# Reading a minibinder's interface with glutamine synthetase adenylyltransferase

The target is a protein annotated as glutamine synthetase adenylyltransferase from the Pseudomonas syringae group, possibly just one domain of it. Its binding site lies almost entirely on β-strands and mixes hydrophobic, small polar and positively charged side chains.

Target sequence: MAMLISAHLLAAPPRPSADLATCTRSATLLACNDVHGNSYSVATAGSTTWLKGYEVLDKRRWAQTNSRYGQLTFFTGLASDGEAWAGTVQRVGWTTITRVSSSSGTRSKITCSRLNGCR

The 87-residue binder meets this surface mainly through two helices.

Starting sequence: QEETFEQLFQLMMSLMEQILEDMEEDDEDEDEEDEDYEERRRRRRRRFRKIFIKLFKKQFQYYDDMGDDSLGSLLFDEDGEFFWKLK

Predicted complex (target, then binder):
């Protein structure tokens, strides 16, 4: 359960995460900190979601924007170190498939389900 | 270093093309045999490109509309100068 939430909150190029986050919620904003001190926030309006975050280890800020079109969500992201990425989240039944391509050369495909987690 | 919006835009379009290629490789039901395969492929690519372009533009307009300066630092270094490294 928590792993699907964590996968949807990842904004930078793919990075495994099992960390639990401590979150504060208001009417339009979700703001979270993980156990390593990293922070991120999520703001939603209509079919568009804006995410931003800060990674403590490298002092790296990032932002990602998602737009949902039916069973596909498209996203683009930028980070303060010059990294850029683009991708899609595709829902197929109980499963989501996330494809990411980044300016660092990373290309990945991650499949997640409620029962089996992410692979 | 001197980065321009055009350079960042071209980088993002390149990334989008890679995503579209990956999605087309996973399409098991595509019948490349005949009919209008190439026409359907071109229409899908055109539609997705439009979506990515709109989304990329929203990425830059968010800070202006919301007045949130915390995300604007992605385009400026600690000294307030524009800094964007392209791969």
């Amino acid at each position: 359960m928590a792993m699907l939430i964590s996968a949807h909150l990842l904004a930078a190029p793919p990075r495994p995460s099992a960390d639990l986050a401590t979150c504060t919620r208001s009417a339009t904003l979700l703001a979270c900190n993980d156990v390593h001190g990293n922070s991120y926030s999520v703001a939603t309006a209509g079919s568009t979601t804006w995410l931003k975050g800060y990674e403590v280890l490298d002092k790296r800020r990032w932002a990602q924007t998602n737009s949902r079109y039916g069973q596909l969500t498209f996203f683009t992201g930028l980070a303060s170190d010059g990294e850029a990425w683009a991708g899609t989240v595709q829902r197929v039944g109980w499963t989501t498939i996330t494809r990411v391509s980044s300016s660092s050369g990373t290309r990945s495909k991650i499949t997640c389900s409620r029962l089996n987690g992410c692979r | 270093q001197e980065e321009t919006f055009e350079q960042l835009f071209q980088l993002m379009m390149s990334l989008m093309e890679q995503i579209l290629e990956d999605m087309e490789e996973d399409d098991e039901d595509e019948d490349e045999e005949d009919e209008d395969y190439e026409e359907r492929r071109r229409r899908r690519r055109r539609r997705f490109r439009k979506i990515f372009i709109k989304l990329f533009k929203k990425q830059f307009q968010y800070y202006d509309d919301m007045g949130d300066d915390s995300l604007g630092s992605l385009l400026f270094d600690e000294d307030g100068e524009f800094f964007w490294k392209l791969k």

Every structure and outcome here is computed, and none is measured. Each candidate modifies the working design, the best so far, and is compared with it.

## 1. Helix 2 and the loops

Binder F56 grazes target T76, loop residue D68 forms a salt bridge with target K52, and terminal K87 brushes target S103. Would you estimate that F56S+D68W+K87H strengthens, weakens or preserves binding?

It weakens it greatly, by this estimate. The binder shifts, W68 rests on target L78, and S56 and H87 find no steady partner. Losing the charge pair may contribute.

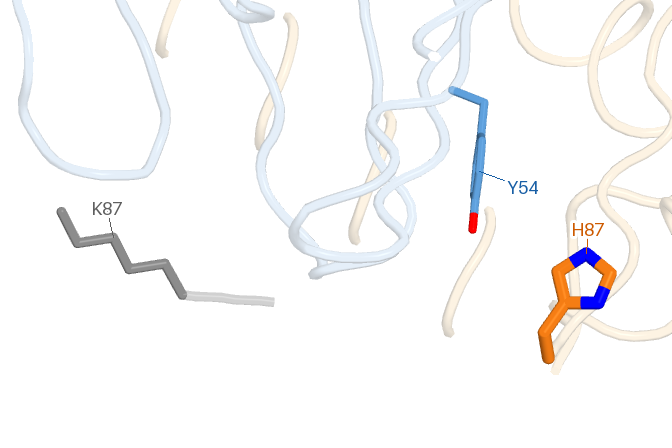
K87H near target Y54, with the old binder laid onto the new pose, the old side chain gray, the new one orange and target residues blue. Here and below, any dashes link polar atoms that lie close in one sampled model; the text goes by what most predictions agree on, which may be fewer bonds.

## 2. Both helices and beyond

In helix 1, Q18 hydrogen-bonds to target S101 and R107. In helix 2, L55 lies against target T65–S67 and F74–T76, while L71 and S73 skim target A63 and R61. How does Q18M+L55F+L71F+S73A alter the interaction?

The predicted interaction is sharply diminished, with no reliable placement of the binder. Methionine cannot replace glutamine's side-chain hydrogen bonding, and phenylalanine may crowd position 55.

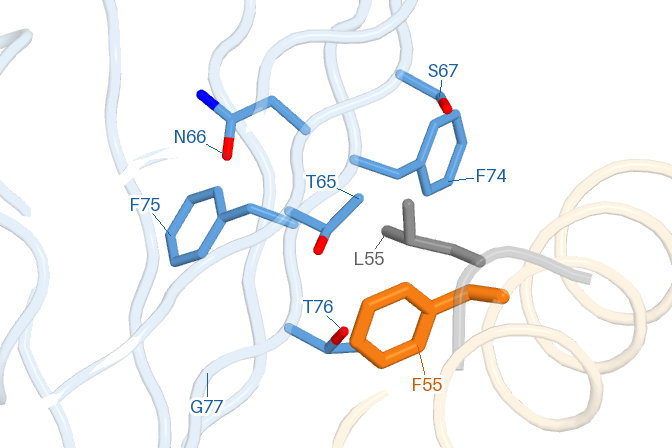
L55F laid onto the earlier pose, beside target T65–S67 and F74–G77.

## 3. Early in helix 1

Binder L8 rests on target L78, and F56 only grazes target T76. Is there any binding penalty from L8S+F56M?

None is predicted, and no bonus either. The pose shifts, S8 barely reaches L78, and M56 still skims T76. The leucine contact appears dispensable.

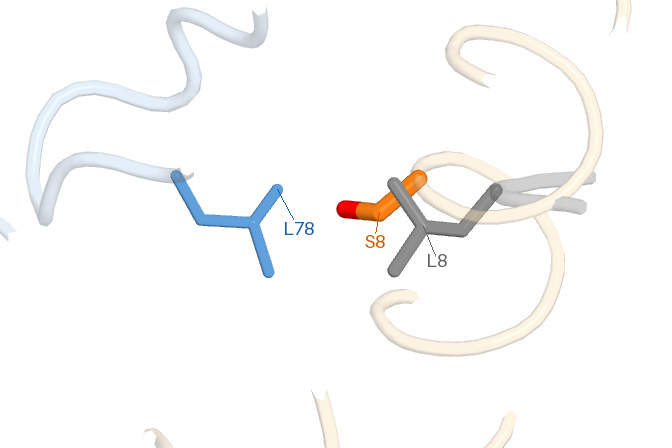
L8S beside target L78.

## 4. One position in each helix

Binder M23 packs against target T88 and R99, and K58 hydrogen-bonds to target T48. What is your estimate for M23F+K58M: stronger, weaker or preserved binding?

Weaker, by this estimate. F23 keeps R99 but trades T88 for target L72 and Q90. M58 has no lasting contact, so the lost hydrogen bond is a plausible cost.

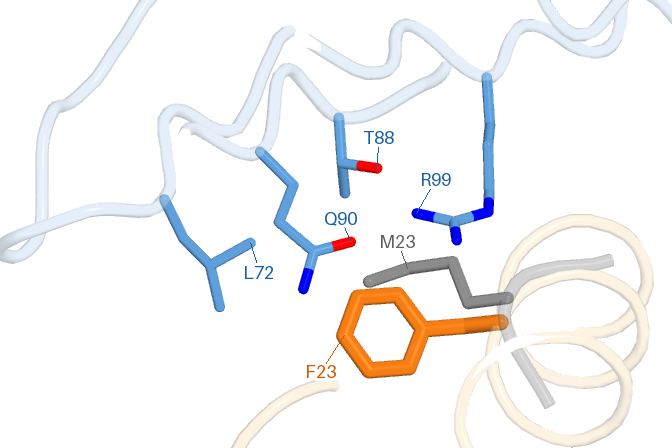
M23F among target L72, T88, Q90 and R99.

## 5. Helix 2 and strand 2

Binder F56 and K85 lie lightly against target T76 and G82, respectively. What does F56K+K85V do to the interaction?

It is greatly diminished in the prediction, which yields no convincing pose. Such faint contacts do not explain this, although removing hydrophobic bulk at 56 might disturb the binder's own fold.

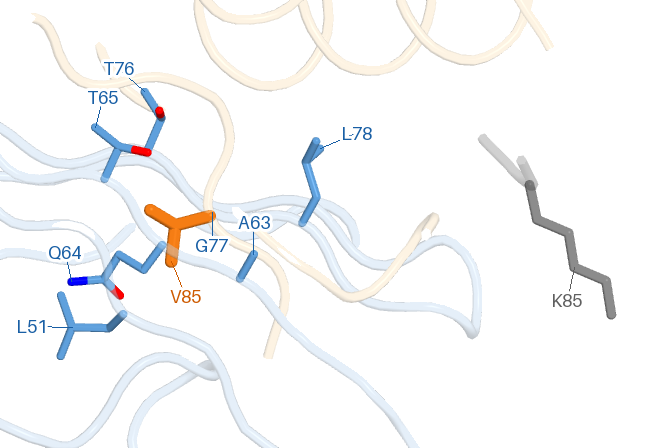
K85V laid onto the earlier pose, with target L51, A63–T65 and T76–L78.

## 6. The rim of the interface

Y63, in the binder's helix 2, skims target A63, and K85 skims target G82. Does Y63H+K85R carry a binding penalty?

No, the prediction is a bonus, and this becomes the working design. H63 has no steady contact, and R85 only brushes target D81 and G82. The gain may be indirect: binder L74 now meets target K52, and binder F83 meets target L78 and A79.

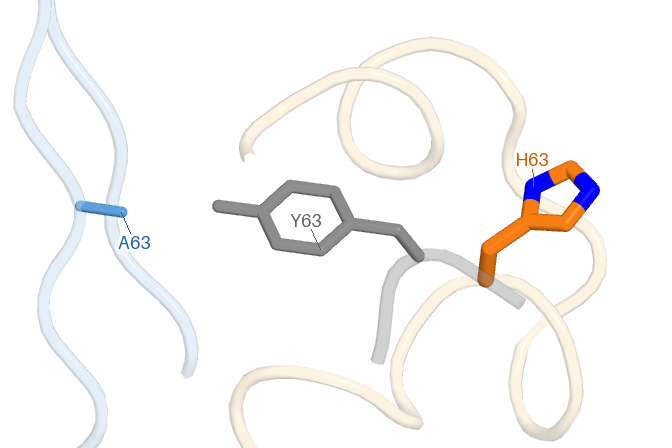
Y63H beside target A63.

## 7. A charge and a ring

Binder D22, in helix 1, pairs with target R107. F52, in helix 2, covers target F74, G87 and T88. Would you expect D22W+F52N to strengthen, weaken or preserve binding?

The estimate is far weaker binding, without a dependable pose. Tryptophan cannot form the salt bridge, and asparagine offers little hydrophobic cover. Either could be responsible.

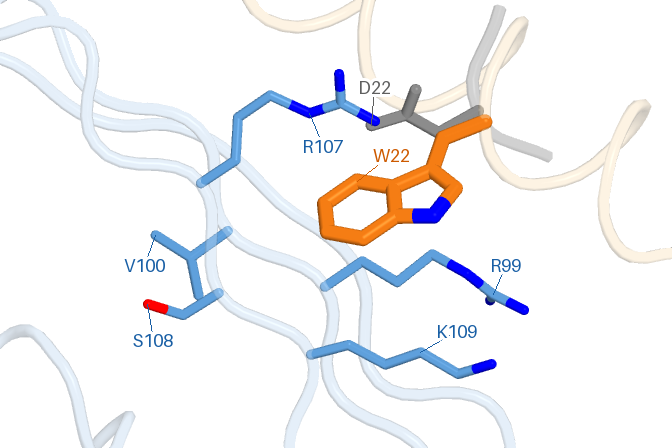
D22W near target R99, V100 and R107–K109.

## 8. Along both helices

Binder M12 touches target T76, D26 pairs with target R99 and K109, I51 contacts target Y69 and F74, and M66 has no steady partner. How does M12G+D26V+I51L+M66Y affect the interaction?

It falls steeply in the prediction, and no trustworthy pose emerges. Valine removes a complementary charge and glycine tends to destabilize helices, so the conservative I51L cannot be judged separately.

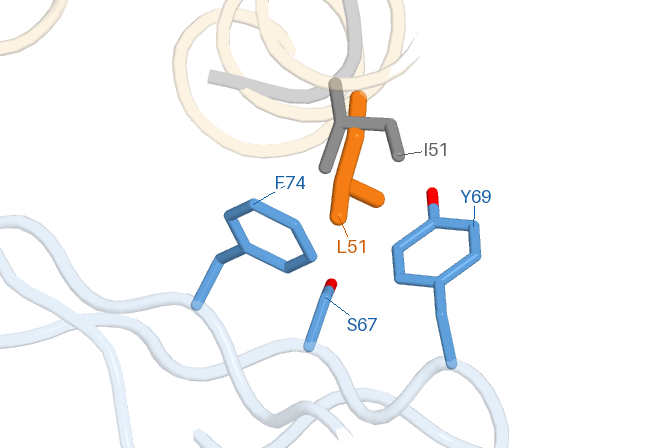
I51L laid onto the earlier pose, beside target S67, Y69 and F74.

## 9. A leucine and a tyrosine

L15, in helix 1, nestles against target A84, W85, S101 and S102. Y62, in helix 2, meets target A43 and W50. Is there a binding cost to L15G+Y62F?

Yes, a large predicted one. The binder shifts, G15 barely reaches S101, and F62 keeps only W50. The space left by leucine seems the likelier cause.

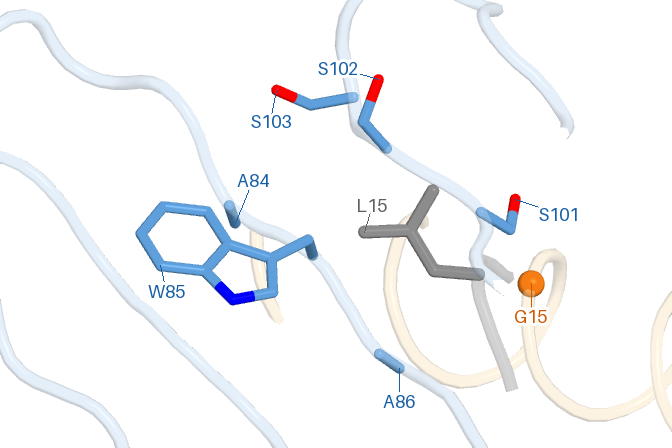
L15G facing target A84–A86 and S101–S103.

## 10. The face of helix 2

Binder L8 contacts target L78, L55 covers the target patch around T65 and T76, and Y62 meets target A43 and W50. Binder Q59 hydrogen-bonds to target T76 and the A63 backbone. By your estimate, does L8A+L55I+Q59N+Y62W strengthen, weaken or preserve binding?

It roughly preserves it, by this estimate, so the working design stays. In a shifted pose, A8 loses contact and I55 covers less. N59 and W62 add backbone hydrogen bonds to target G77 and L51, respectively, so gains may offset losses.

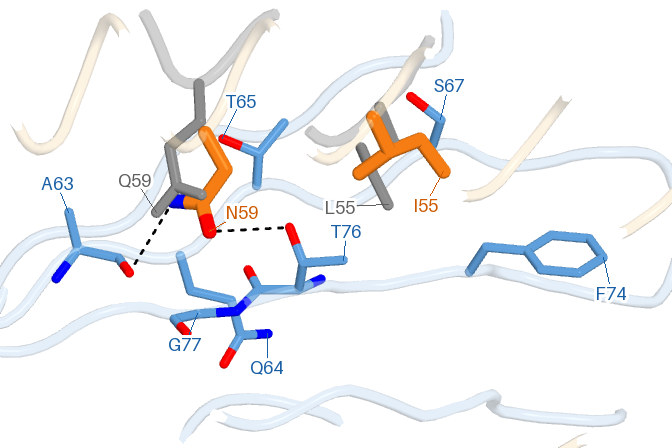
Q59N and L55I with target A63–T65, S67, F74, T76 and G77.

## 11. Charges on the helices

Binder L11 lies on target A84 and S103, while Q59 bonds to target T76 and the A63 backbone. How does L11K+Q59E change the interaction?

The predicted interaction is severely diminished, leaving the binder's placement uncertain. Both changes may bury charge without a suitable partner, and glutamate cannot donate a hydrogen bond as glutamine does.

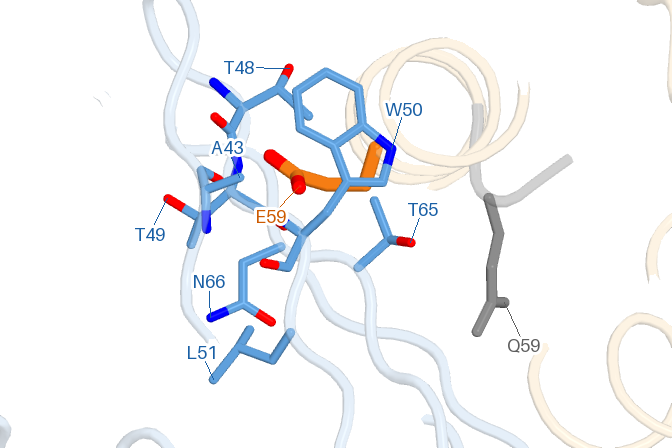
Q59E laid onto the earlier pose, with target A43, T48–L51, T65 and N66.

## 12. Polarity along helix 2

Binder E21, in helix 1, pairs with target R107. L55 covers target T65–S67 and F74–T76, and Q59 bonds to target A63 and T76. Any binding penalty from E21D+L55D+Q59V?

None; a bonus is predicted, and this becomes the working design. The pose shifts and D21 barely reaches R107. D55 hydrogen-bonds to target T65, S67 and T76, while V59 packs against target A63–T65, T76 and L78. Those hydroxyl groups probably compensate for burying aspartate, though no change is tested alone.

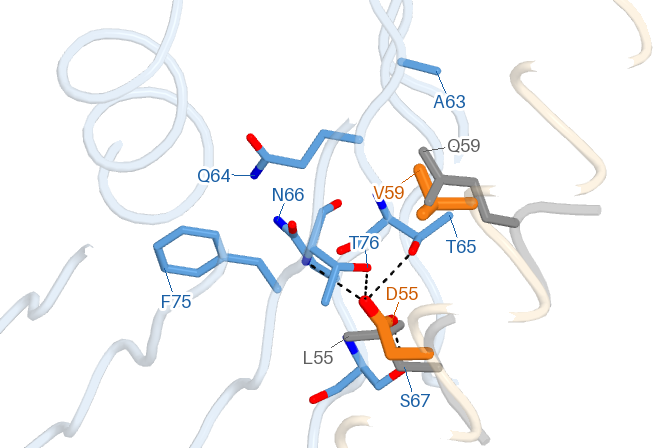
L55D and Q59V with target A63–S67, F75 and T76.

## 13. Either side of D55

Binder I51 contacts target Y69 and F74, and Y62 now rests on target W50, K52 and A63. Do you expect I51V+Y62L to strengthen, weaken or preserve binding?

It weakens it markedly, by this estimate. V51 loses Y69, L62 loses K52, and D55 loses its bonds to target T65 as the binder shifts. The smaller side chains may brace the helix less well.

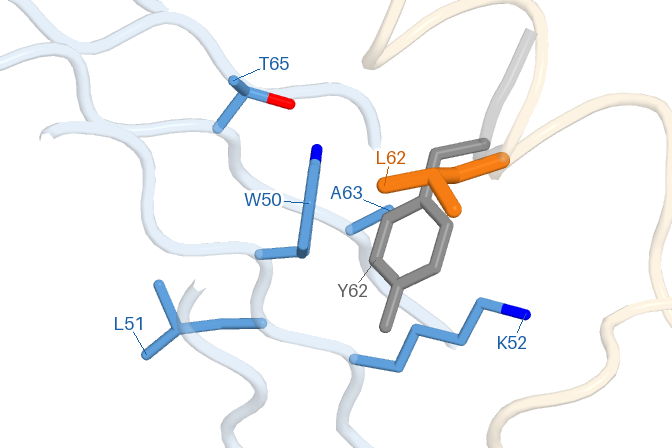
Y62L beside target W50–K52, A63 and T65.

## 14. Helix 2 and the tail

Binder F48 lies on target L72 and F74, and V59 sits by target A63–T65, T76 and L78. Binder D79 and W84 lack steady contacts. What happens to the interaction with F48A+V59L+D79L+W84F?

It is heavily diminished in the prediction. A48 keeps only F74, L59 trades T65 for target G77, and L79 and F84 remain unengaged. Binder F52 also leaves target G87 and T88, suggesting that the altered sizes unseat helix 2.

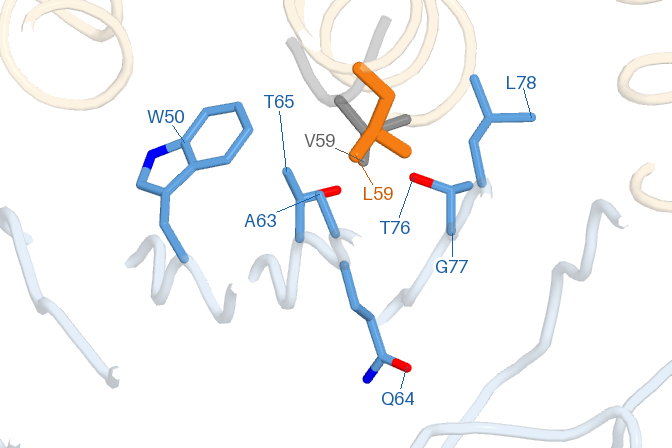
V59L with target W50, A63–T65 and T76–L78.

## 15. Exchanging a ring and an acid

Binder M16 skims target T76 and A86, F52 covers target F74, G87 and T88, D55 bonds to target T65, S67 and T76, and M66 meets target K52, R61 and W62. Is binding penalized by M16F+F52D+D55F+M66V?

Yes, severely in the prediction, with no credible pose. The exchange probably mismatches both sites, putting charge against a hydrophobic ring and a ring against hydroxyls.

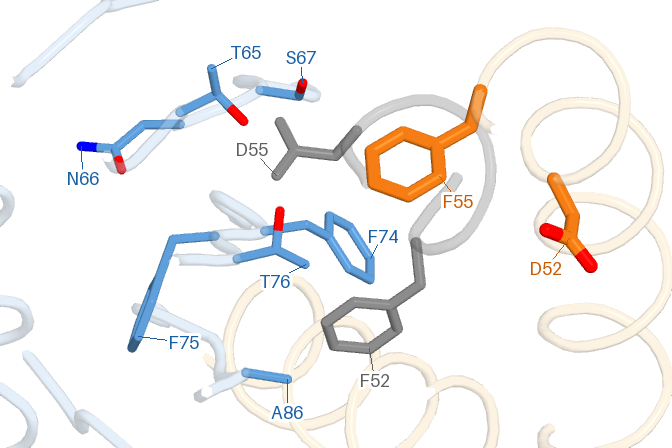
D55F and F52D laid onto the earlier pose, with target T65–S67, F74–T76 and A86.

## 16. The rings at 52 and 62

Binder F52 covers target F74, G87 and T88, while Y62 covers target W50, K52 and A63. Would F52L+Y62I strengthen, weaken or preserve binding, in your estimate?

It is estimated to weaken it greatly. I62 keeps those partners, but L52 trades G87 and T88 for target T76, and D55 loses its bonds to target T65. Hydrophobicity alone seems insufficient without the rings' shape.

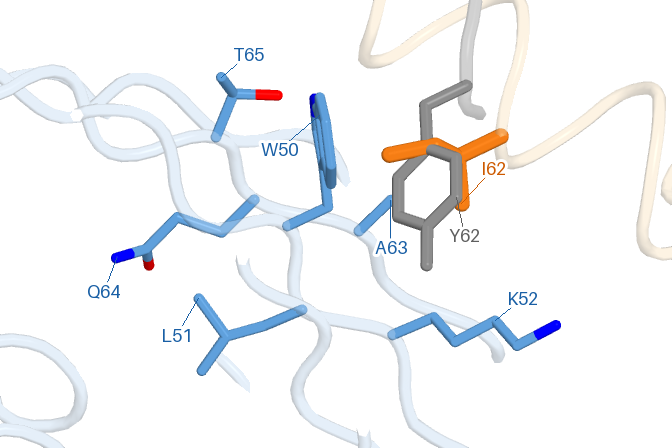
Y62I beside target W50–K52 and A63–T65.

## 17. The phenylalanines at 48 and 82

Binder F48 contacts target L72 and F74, while F82, in strand 2, has no steady partner. How does F48L+F82Y alter the interaction?

It leaves the predicted interaction about the same, and the working design stays. L48 retains F74, and Y82 makes a backbone hydrogen bond with target T24. Leucine may supply enough bulk, or the new bond may compensate.

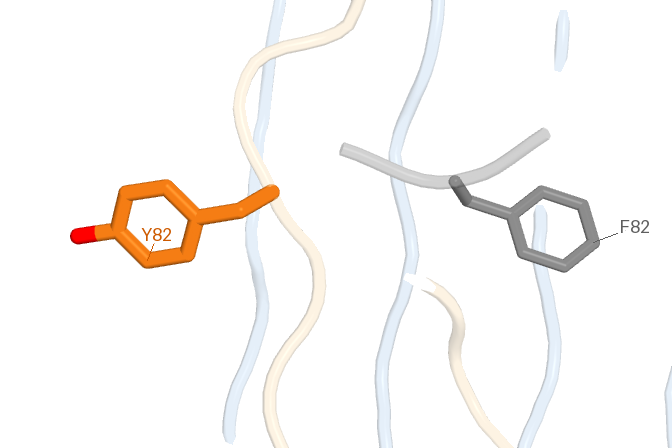
F82Y, with the old binder laid onto the new pose and no target residue close enough to draw.

## 18. The helices and a loop

Binder M16 skims target T76 and A86, and F48 lies on target L72 and F74. Q61 in helix 2 and D79 in a loop make no lasting contact. Any binding penalty from M16A+F48Y+Q61F+D79N?

None; the prediction is a bonus, and these changes are kept. A16 brushes A86, Y48 retains both partners, and F61 and N79 stay unengaged. The contacts do not explain the gain.

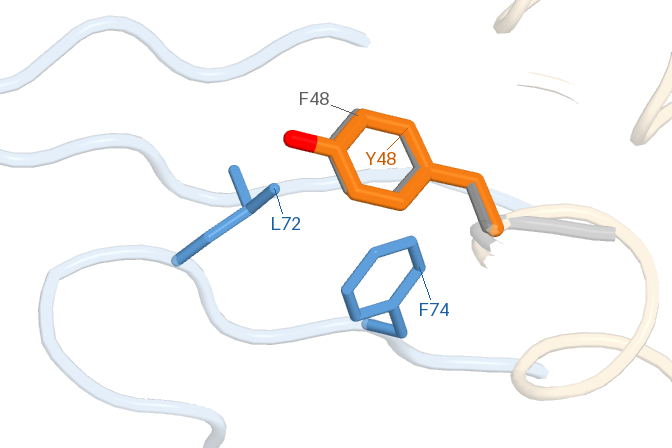
F48Y against target L72 and F74.

## What this target favors

Candidate 18 is the best overall, with a confidently modelled interface and far better predicted binding than the start. It carries M16A+E21D+F48Y+L55D+Q59V+Q61F+Y63H+D79N+K85R.

Final sequence: QEETFEQLFQLMMSLAEQILDDMEEDDEDEDEEDEDYEERRRRRRRRYRKIFIKDFKKVFFYHDDMGDDSLGSLLFDENGEFFWRLK

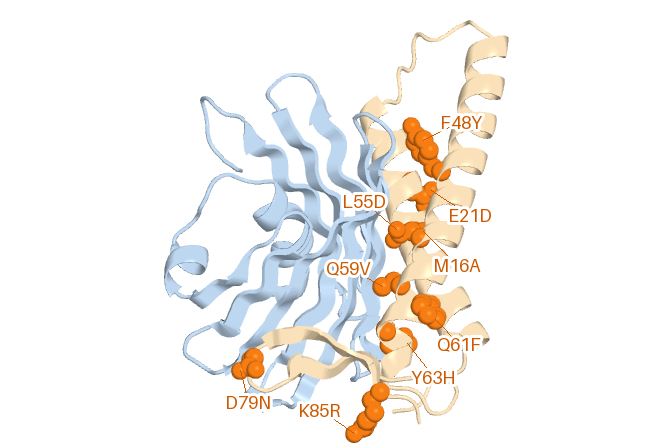
The final complex, with the target pale blue, the binder pale orange and side chains that differ from the start as orange spheres.

Because changes always come in groups, the preferences at single positions are inferences. On binder helix 1, the predictions favor hydrophobic residues at 11, 12, 15, 19 and 23, lying across the target's strands. They also favor Q18 for hydrogen bonding and acids at 22 and 26 facing target R107, R99 and K109. Position 8 tolerates small residues.

On helix 2, they favor a sizeable hydrophobic or aromatic residue at 48, with I51 and F52, around target F74. Aspartate at 55 suits the hydroxyls of target T65, S67 and T76, alongside K58 and a compact valine at 59. Position 62 appears to need a large ring against target W50, preferably tyrosine or tryptophan.

The predictions argue against glycine in helix 1, removing the acids at 22 and 26, and adding charge at 11 or 59. They also disfavor phenylalanine at 55 and giving up the ring at 52 or 62.